Biochemist: The target is a CENP-V/GFA domain-containing protein from Alphaproteobacteria, and the starting design is a 64-residue minibinder.

Target: MADLKGRCLCGGIEISLTSPKDDVCQCHCAQCRQWAGHNWASVSCPVEGLKFDKGEDLVQWYRSSEWARRGFCRTCGSSLFYHADRAESHKHKIAVAAGCLDAPTGLKTAEHIFCGTKGDYYEIADDLPKLDTH

Starting design: GVEEEKRELRRIKREGMRRIDELVEKKGMSENDKEDMTYVLMSNPRITEEEMVRLLERWERLHA

Predicted structure:
């Protein structure tokens, strides 16, 4: 997969992803909807593949649970990262907002997760897998 | 074989979810903890029973 570049809304944070997965996952869980304002689409990347070209110090981390933290831009609020950093099976990878990546990305959504708690205000109209949790 | 491994994985995940529900009901686990613990459990393609137990025990230890 070619390297991807991305940025937050204000442009204060710039990132490069080396070795990202080519599949986007759309999460419909309550936390994602509260945090991002709707389902949150992300691509998984090894932690060592995430590089900050600019503004790493603008990332604010919110400890959202005993297992995970969510990173956002303290200036503009862009919801950028989900990191299950306290789970051994998951700590080595990070989810990066697909919506913050520079087009063209070459990415495609492969599945919807946590559809059992999706918001009631919309339907998922595609034929992709729709998992109750994961 | 492959079918036995899939059955064991499903058993472990089913038991893990049952125990998560129990922690919510009896120990007041927050919705955020429930969601992320569920994610960690269900998205691990090769979770072992020992790993599942460690997830639950970690939460209980932190909330003892």
């Amino acid at each position: 997969m070619a390297d991807l570049k991305g940025r937050c809304l204000c442009g204060g944070i710039e990132i490069s992803l080396t070795s990202p997965k080519d599949d986007v996952c759309q999460c419909h869980c309550a936390q994602c909807r509260q945090w991002a304002g709707h389902n949150w689409a992300s691509v998984s990347c090894p932690v060592e593949g995430l590089k900050f070209d600019k503004g790493e110090d603008l990332v604010q981390w919110y400890r959202s649970s005993e297992w995970a933290r969510r990173g956002f831009c303290r200036t503009c609020g862009s919801s950028l990262f989900y990191h299950a950093d306290r789970a051994e099976s998951h700590k080595h990878k990070i989810a990066v907002a697909a919506g913050c990546l520079d087009a063209p990305t070459g990415l495609k959504t492969a599945e919807h997760i946590f559809c059992g708690t999706k918001g009631d205000y919309y339907e998922i109209a595609d034929d992709l897998p729709k998992l109750d949790t994961h | 074989g492959v079918e036995e491994e899939k059955r064991e994985l499903r058993r472990i995940k089913r038991e893990g979810m049952r125990r998560i529900d129990e922690l919510v009901e009896k120990k007041g686990m927050s919705e955020n903890d429930k969601e992320d613990m569920t994610y960690v459990l269900m998205s691990n393609p090769r979770i072992t029973e020992e790993e599942m137990v460690r997830l639950l025990e970690r939460w209980e230890r932190l909330h003892a």

How does the binder sit?

Structural biologist: Its second helix supplies most of the interface, reaching target A30 and Q31 at one end, W67 and Y82 midway, and H90 and H134 at the other. Its third helix meets the target loop carrying E66 and W67. All structures and binding effects here are computed predictions, not laboratory measurements. Each trial modifies the working design, the best so far, and only improvements carry forward.

Biochemist: Binder E35 rests against target C29 and hydrogen-bonds to Q31 and the A30 and Q31 backbone, while binder L62 touches target E66. Are E35G and L62F predicted to strengthen the hold?

Structural biologist: No, predicted binding gets far weaker. G35 only grazes target F114, and F62 target E66. Losing the glutamate's hydrogen bonds probably outweighs a new salt bridge from binder R58 to target E66.

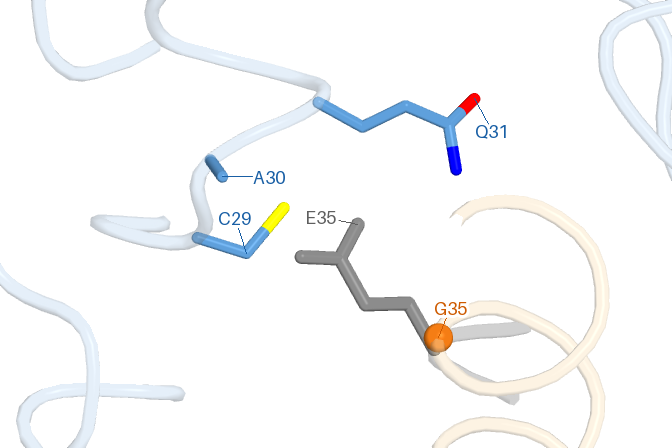
E35G beside target C29, A30 and Q31, with the old side chain gray, the new orange and target residues blue. The close-ups each come from a single predicted structure, whose polar contacts are dashed; a bond that most other predictions lack is treated as absent in the text.

Biochemist: E35R replaces that same glutamate, and L55M a leucine brushing target W67. Does this variant's modelled grip tighten?

Structural biologist: Seemingly not; its predicted grip stays similar. R35 lies against target C29 and F114 and hydrogen-bonds to Y82. That may offset the lost bonds and the nearby positive charge of target R70.

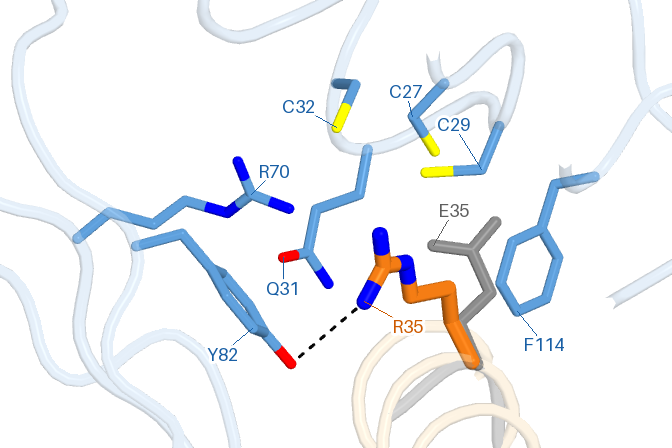
E35R with target C29, R70, Y82 and F114.

Biochemist: Binder R58 bonds to the target's E66 backbone, close to R86, and binder L62 touches E66. Do R58F and L62A leave predicted affinity unchanged?

Structural biologist: No, predicted affinity increases, and both join the working design. F58 nestles against target E66, W67 and R86, while A62 hardly reaches E66. Exchanging charge repulsion for aromatic packing plausibly helps, though neither mutation is tested alone.

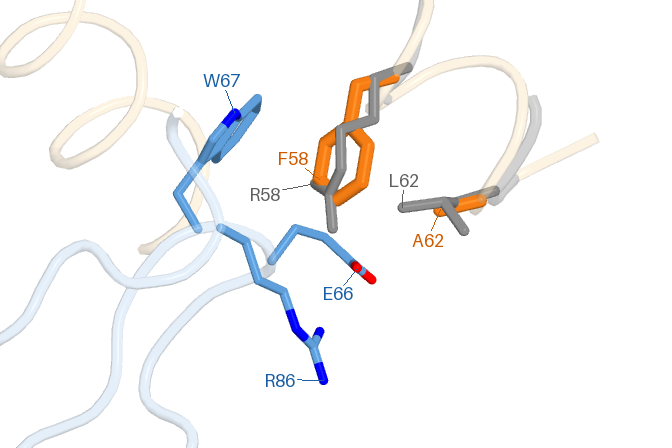
R58F and L62A with target E66, W67 and R86.

Biochemist: Binder E35 still bonds to target A30 and Q31, and binder N44, in a loop, skims target S89 and H90. Assess whether E35I with N44R damages modelled binding.

Structural biologist: It does; modelled binding suffers badly. I35 touches target C29 and F114, and R44 meets target S89. Packing apparently cannot replace the glutamate's hydrogen bonds.

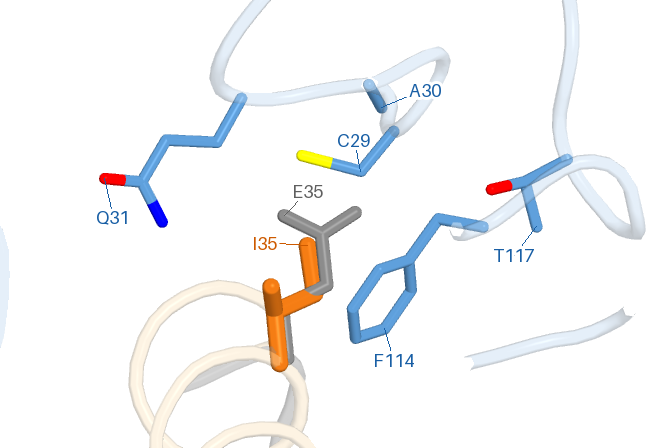
E35I with target C29, A30, Q31 and F114.

Biochemist: E35Q removes that glutamate's charge, and F58N replaces the ring against target E66, W67 and R86. Is this predicted to be a weaker binder?

Structural biologist: Yes, much weaker in the prediction. Q35 touches target C29, Q31 and F114 without the old hydrogen bonds, and N58 scarcely reaches target W67. A negative charge may suit the backbone amides of the target's A30–Q31 helix, but the missing ring could matter too.

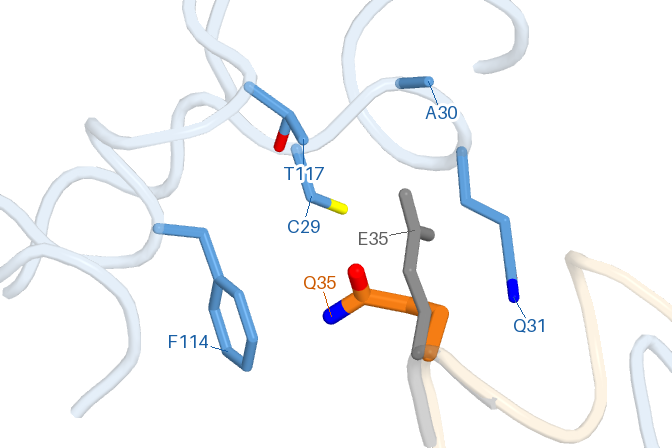
E35Q with target C29, A30, Q31 and F114.

Biochemist: Binder N32 touches target Q31 and bonds to it through its backbone, while binder L55 brushes target W67. Would N32F with L55F be expected to raise or lower binding?

Structural biologist: Lower it sharply, the prediction says. F32 adds contact with target A30 and Q34, and F55 settles against target W67. However, binder D33 loses its bond to the target's E66 backbone, so the added bulk may displace it.

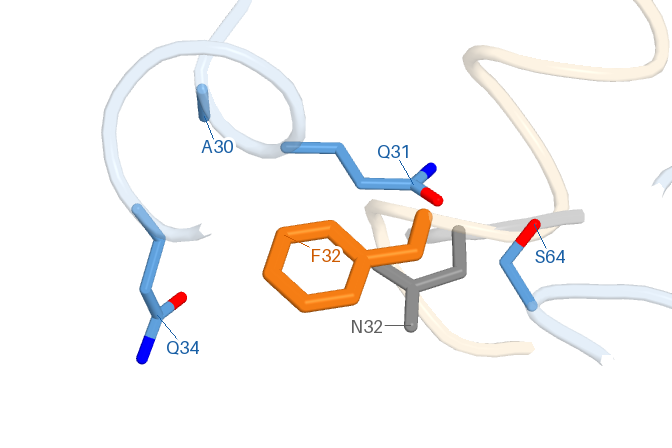
N32F with target A30, Q31, Q34 and S64.

Biochemist: Binder Y39 lies among target Y82, H90, F114 and H134. Is Y39S, with E35F at the glutamate bonding to target A30 and Q31, predicted to strengthen binding?

Structural biologist: No, computed binding gets far weaker. The binder cannot be placed reliably, so its contacts are unknown. Removing a polar anchor and an aromatic one together is probably too much.

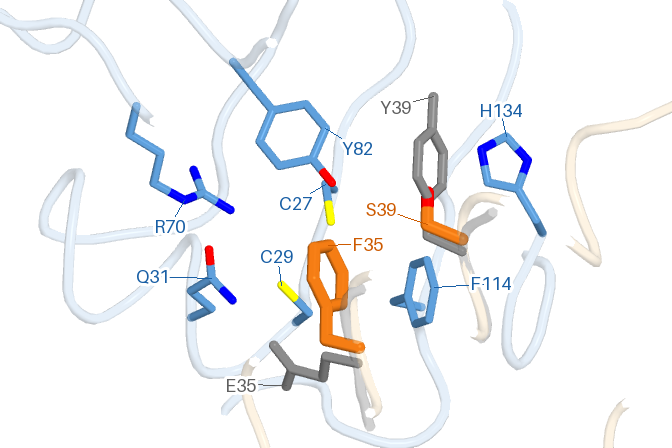
E35F and Y39S with target C29, Q31, Y82, F114 and H134.

Biochemist: Binder V40 touches target A87 and H90, and binder S43 bonds to H90 and touches target H134. With V40Q and S43H, is the modelled hold tighter?

Structural biologist: Seemingly not; the modelled grip loosens greatly. Q40 reaches target W67, but H43 retains only a backbone bond to H90, and binder F58 leaves target E66 and R86. The larger polar side chains may shift how the binder sits.

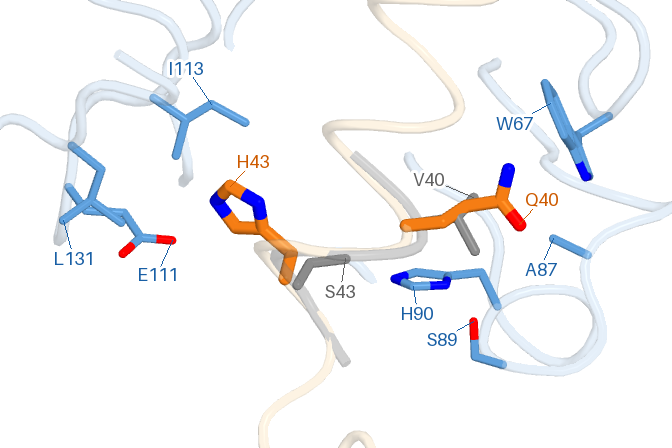
V40Q and S43H with target W67, A87, S89 and H90.

Biochemist: Binder D33 bonds to the target's E66 backbone and touches W67, while binder F58 covers both and target R86. Do D33E and F58G leave predicted affinity intact?

Structural biologist: No, predicted affinity drops steeply. Both new residues make only glancing contact. Glutamate may be too long for the backbone bond, while glycine removes the ring and tends to destabilize helices.

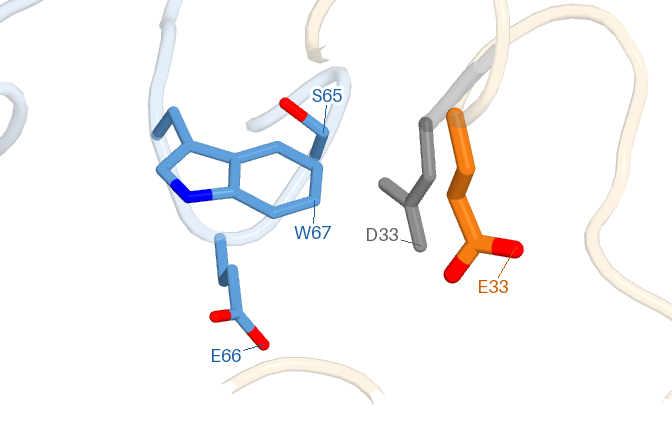
D33E with target S65, E66 and W67.

Biochemist: Binder V40 sits against target A87 and H90, and binder L56 has no consistent target contact. Does V40I with L56V damage computed binding?

Structural biologist: It doesn't; computed binding improves, and the working design takes both. I40 keeps those neighbours and adds target W67, while V56 makes no lasting contact. The extra methyl group probably fills a gap, although a contribution from L56V cannot be excluded.

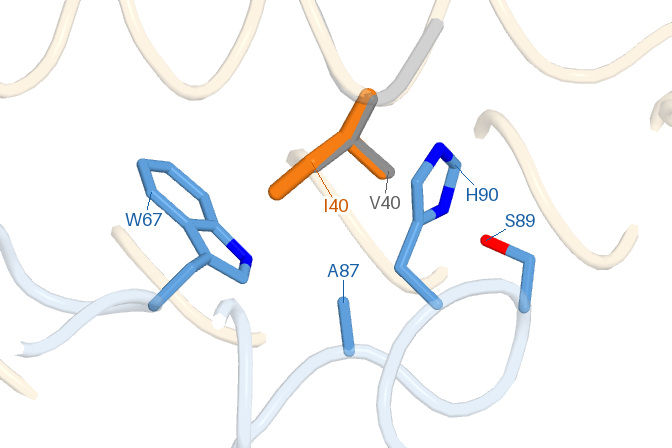
V40I with target W67, A87, S89 and H90.

Biochemist: Binder D36 hydrogen-bonds to target S65 and Y82, and binder F58 meets target E66, W67 and R86. Might D36P with F58W make a weaker binder in the prediction?

Structural biologist: Yes, it is predicted to be far weaker. P36 touches target S65 and W67 without those bonds, and W58 misses target R86. Proline may also distort the binder's second helix.

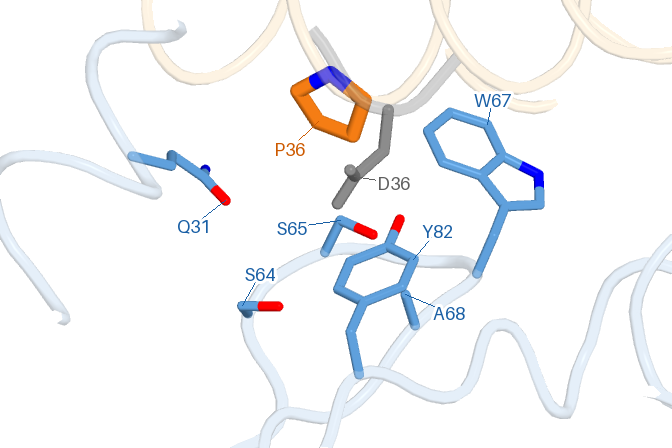
D36P with target S65, W67 and Y82.

Biochemist: D33S and D36N neutralize the aspartates bonding to the target's E66 backbone and to S65 and Y82. Should expected binding rise or fall?

Structural biologist: It is expected to fall a long way. S33 bonds to target E66 and N36 keeps both partners, but binder E35 loses a bond to target Q31, and binder F58 leaves target R86. Aspartate's charge or geometry may matter beyond simply making a bond.

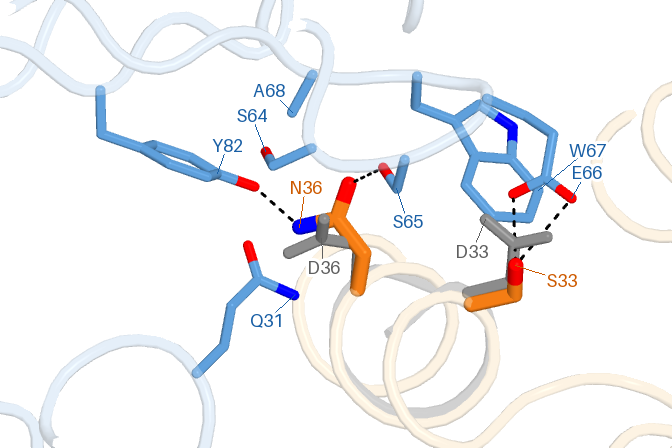
D36N and D33S with target S65, E66, W67 and Y82.

Biochemist: Binder T38 rests on target F114 and T133, and binder E35 bonds to target A30 and Q31. Do E35L and T38V strengthen the predicted hold?

Structural biologist: No, predicted binding gets weaker. V38 keeps the threonine's contacts, whereas L35 only skims target C29, Q31 and F114. The missing glutamate bonds seem the likelier cause.

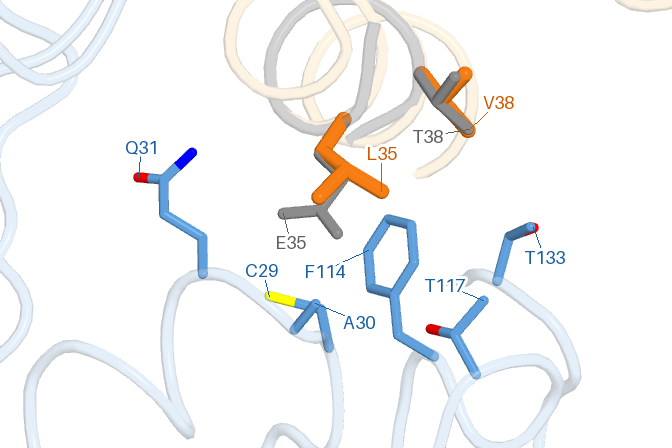
E35L and T38V with target C29, Q31, F114 and T133.

Biochemist: Binder M29, in a loop, grazes target W67, and binder S43 bonds to target H90. Is the M29R and S43N variant expected to hold more tightly?

Structural biologist: Seemingly not; its computed grip is much looser. N43 bonds to target H90, K93 and H134, yet R29 finds no stable partner, and binder F58 and H63 lose interactions with target E66. Those losses may outweigh the added bonds.

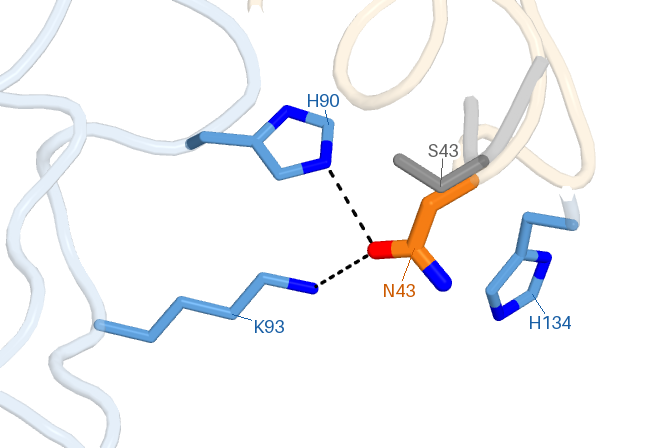
S43N with target H90, K93 and H134.

Biochemist: D33W and D36Q replace the aspartates holding target E66, S65 and Y82. Does modelled affinity survive intact?

Structural biologist: No, modelled affinity drops heavily. No trustworthy arrangement emerges, so contacts cannot explain it. Larger, neutral residues may fit poorly here.

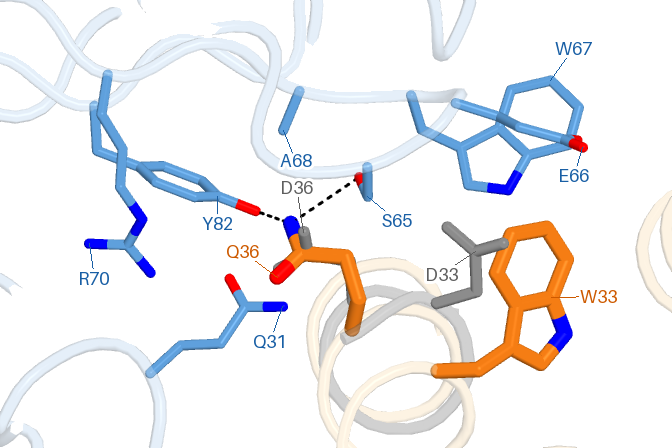
D36Q and D33W with target S65, E66, W67 and Y82.

Biochemist: Binder D36 links target S65 and Y82, while binder N44 skims target S89 and H90. Assess whether D36V with N44T harms predicted binding.

Structural biologist: It does; predicted binding suffers severely. V36 touches target S65 and W67 without hydrogen bonds, and binder Y39 leaves target Y82. A new bond from T44 to target S89 apparently cannot compensate.

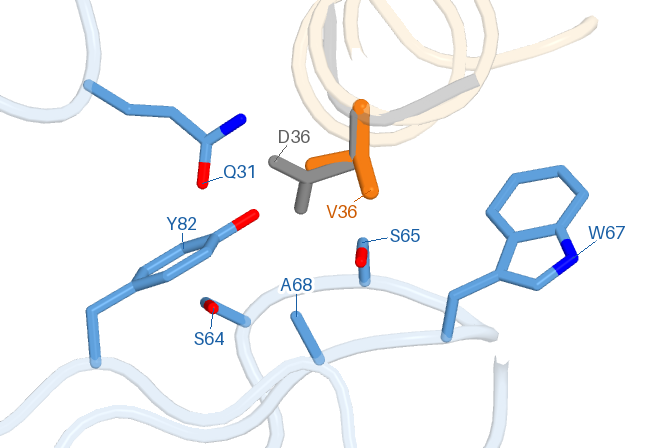
D36V with target S65, W67 and Y82.

Biochemist: Binder N32 contacts target Q31, and binder S43 contacts target H90 and H134. Are N32Y and S43H expected to make a weaker binder?

Structural biologist: Yes, a far weaker one, as modelled. Y32 adds a bond to target Q34, and H43 bonds to target H90 and H134, with backbone atoms involved in each. Contacts mostly grow, so they don't explain the result.

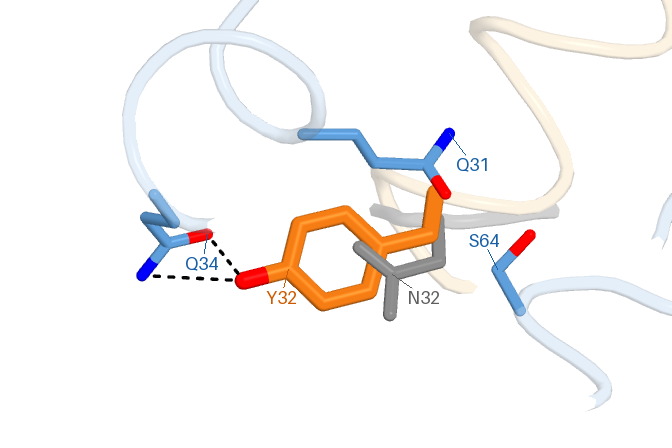
N32Y with target Q31, Q34 and S64.

Biochemist: Binder M42 lightly touches target T133 and H134, beside the bond from binder S43 to target H90. Would M42K with S43N raise or lower predicted binding?

Structural biologist: Lower it greatly, by the prediction. The binder's placement is too uncertain to read contacts. Every larger replacement for S43 has accompanied a loss, hinting that small size matters, though always alongside another mutation.

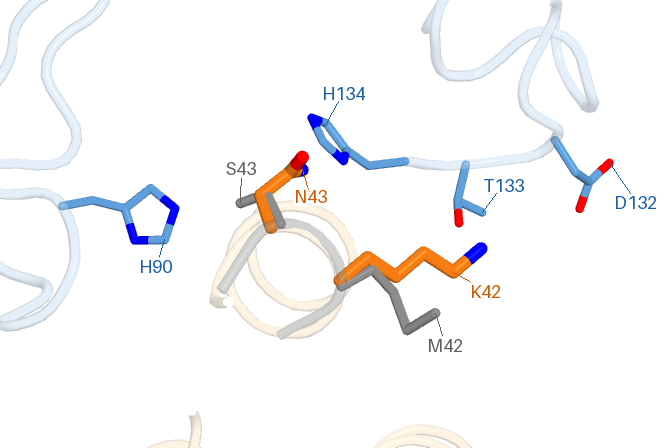
S43N and M42K, laid onto the working design's pose, with target H90, D132, T133 and H134.

Biochemist: Binder M37 touches target W67, and binder I40 meets target W67, A87 and H90. Do M37L and I40F strengthen modelled binding?

Structural biologist: No, modelled binding gets much weaker. L37 keeps its contact and F40 adds target A84, but binder Y39, L55 and H63 lose interactions with target Y82, W67 and E66, respectively. The ring may wedge the surfaces apart.

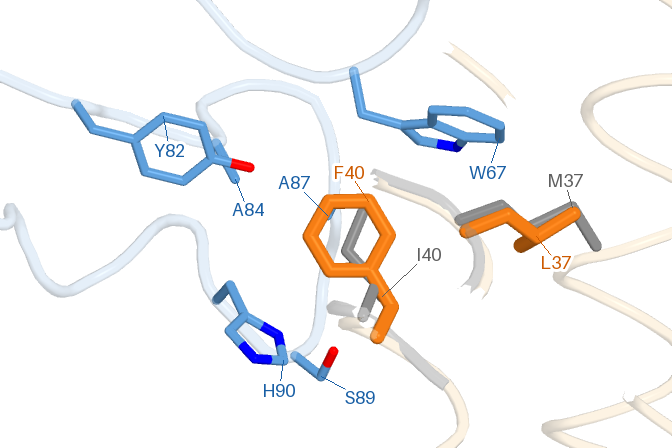
I40F and M37L with target W67, Y82, A84, A87 and H90.

Biochemist: Which design comes out best overall?

Structural biologist: The one carrying V40I, L56V, R58F and L62A. It is predicted to bind better than the start, with a confidently modelled interface.

Final design: GVEEEKRELRRIKREGMRRIDELVEKKGMSENDKEDMTYILMSNPRITEEEMVRLVEFWERAHA

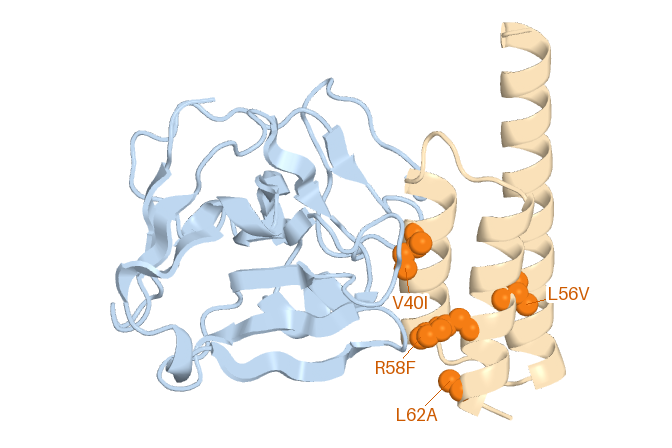
The final complex, with the target pale blue, the binder pale orange and side chains that differ from the start as orange spheres.

Biochemist: So what does this target want from a binder?

Structural biologist: The predictions favor precise polar contacts from the binder's second helix: D33 to the target's E66 backbone, E35 to target A30 and Q31, D36 to target S65 and Y82, and a small S43 to target H90. Arginine appears tolerable at binder position 35, where it finds another hydrogen bond.

They also favor well-fitted packing: aromatic Y39 against target Y82, H90 and F114, medium-sized, hydrophobic I40 against target W67 and A87, and F58 rather than a positive charge beside target R86.

They disfavor neutral replacements for those acidic residues, proline or glycine at these helical contacts, and bulky rings at binder positions 32, 40 and 43. Because the mutations come in pairs, each preference is an inference, but extra contacts seldom seem to repay disturbing the existing ones.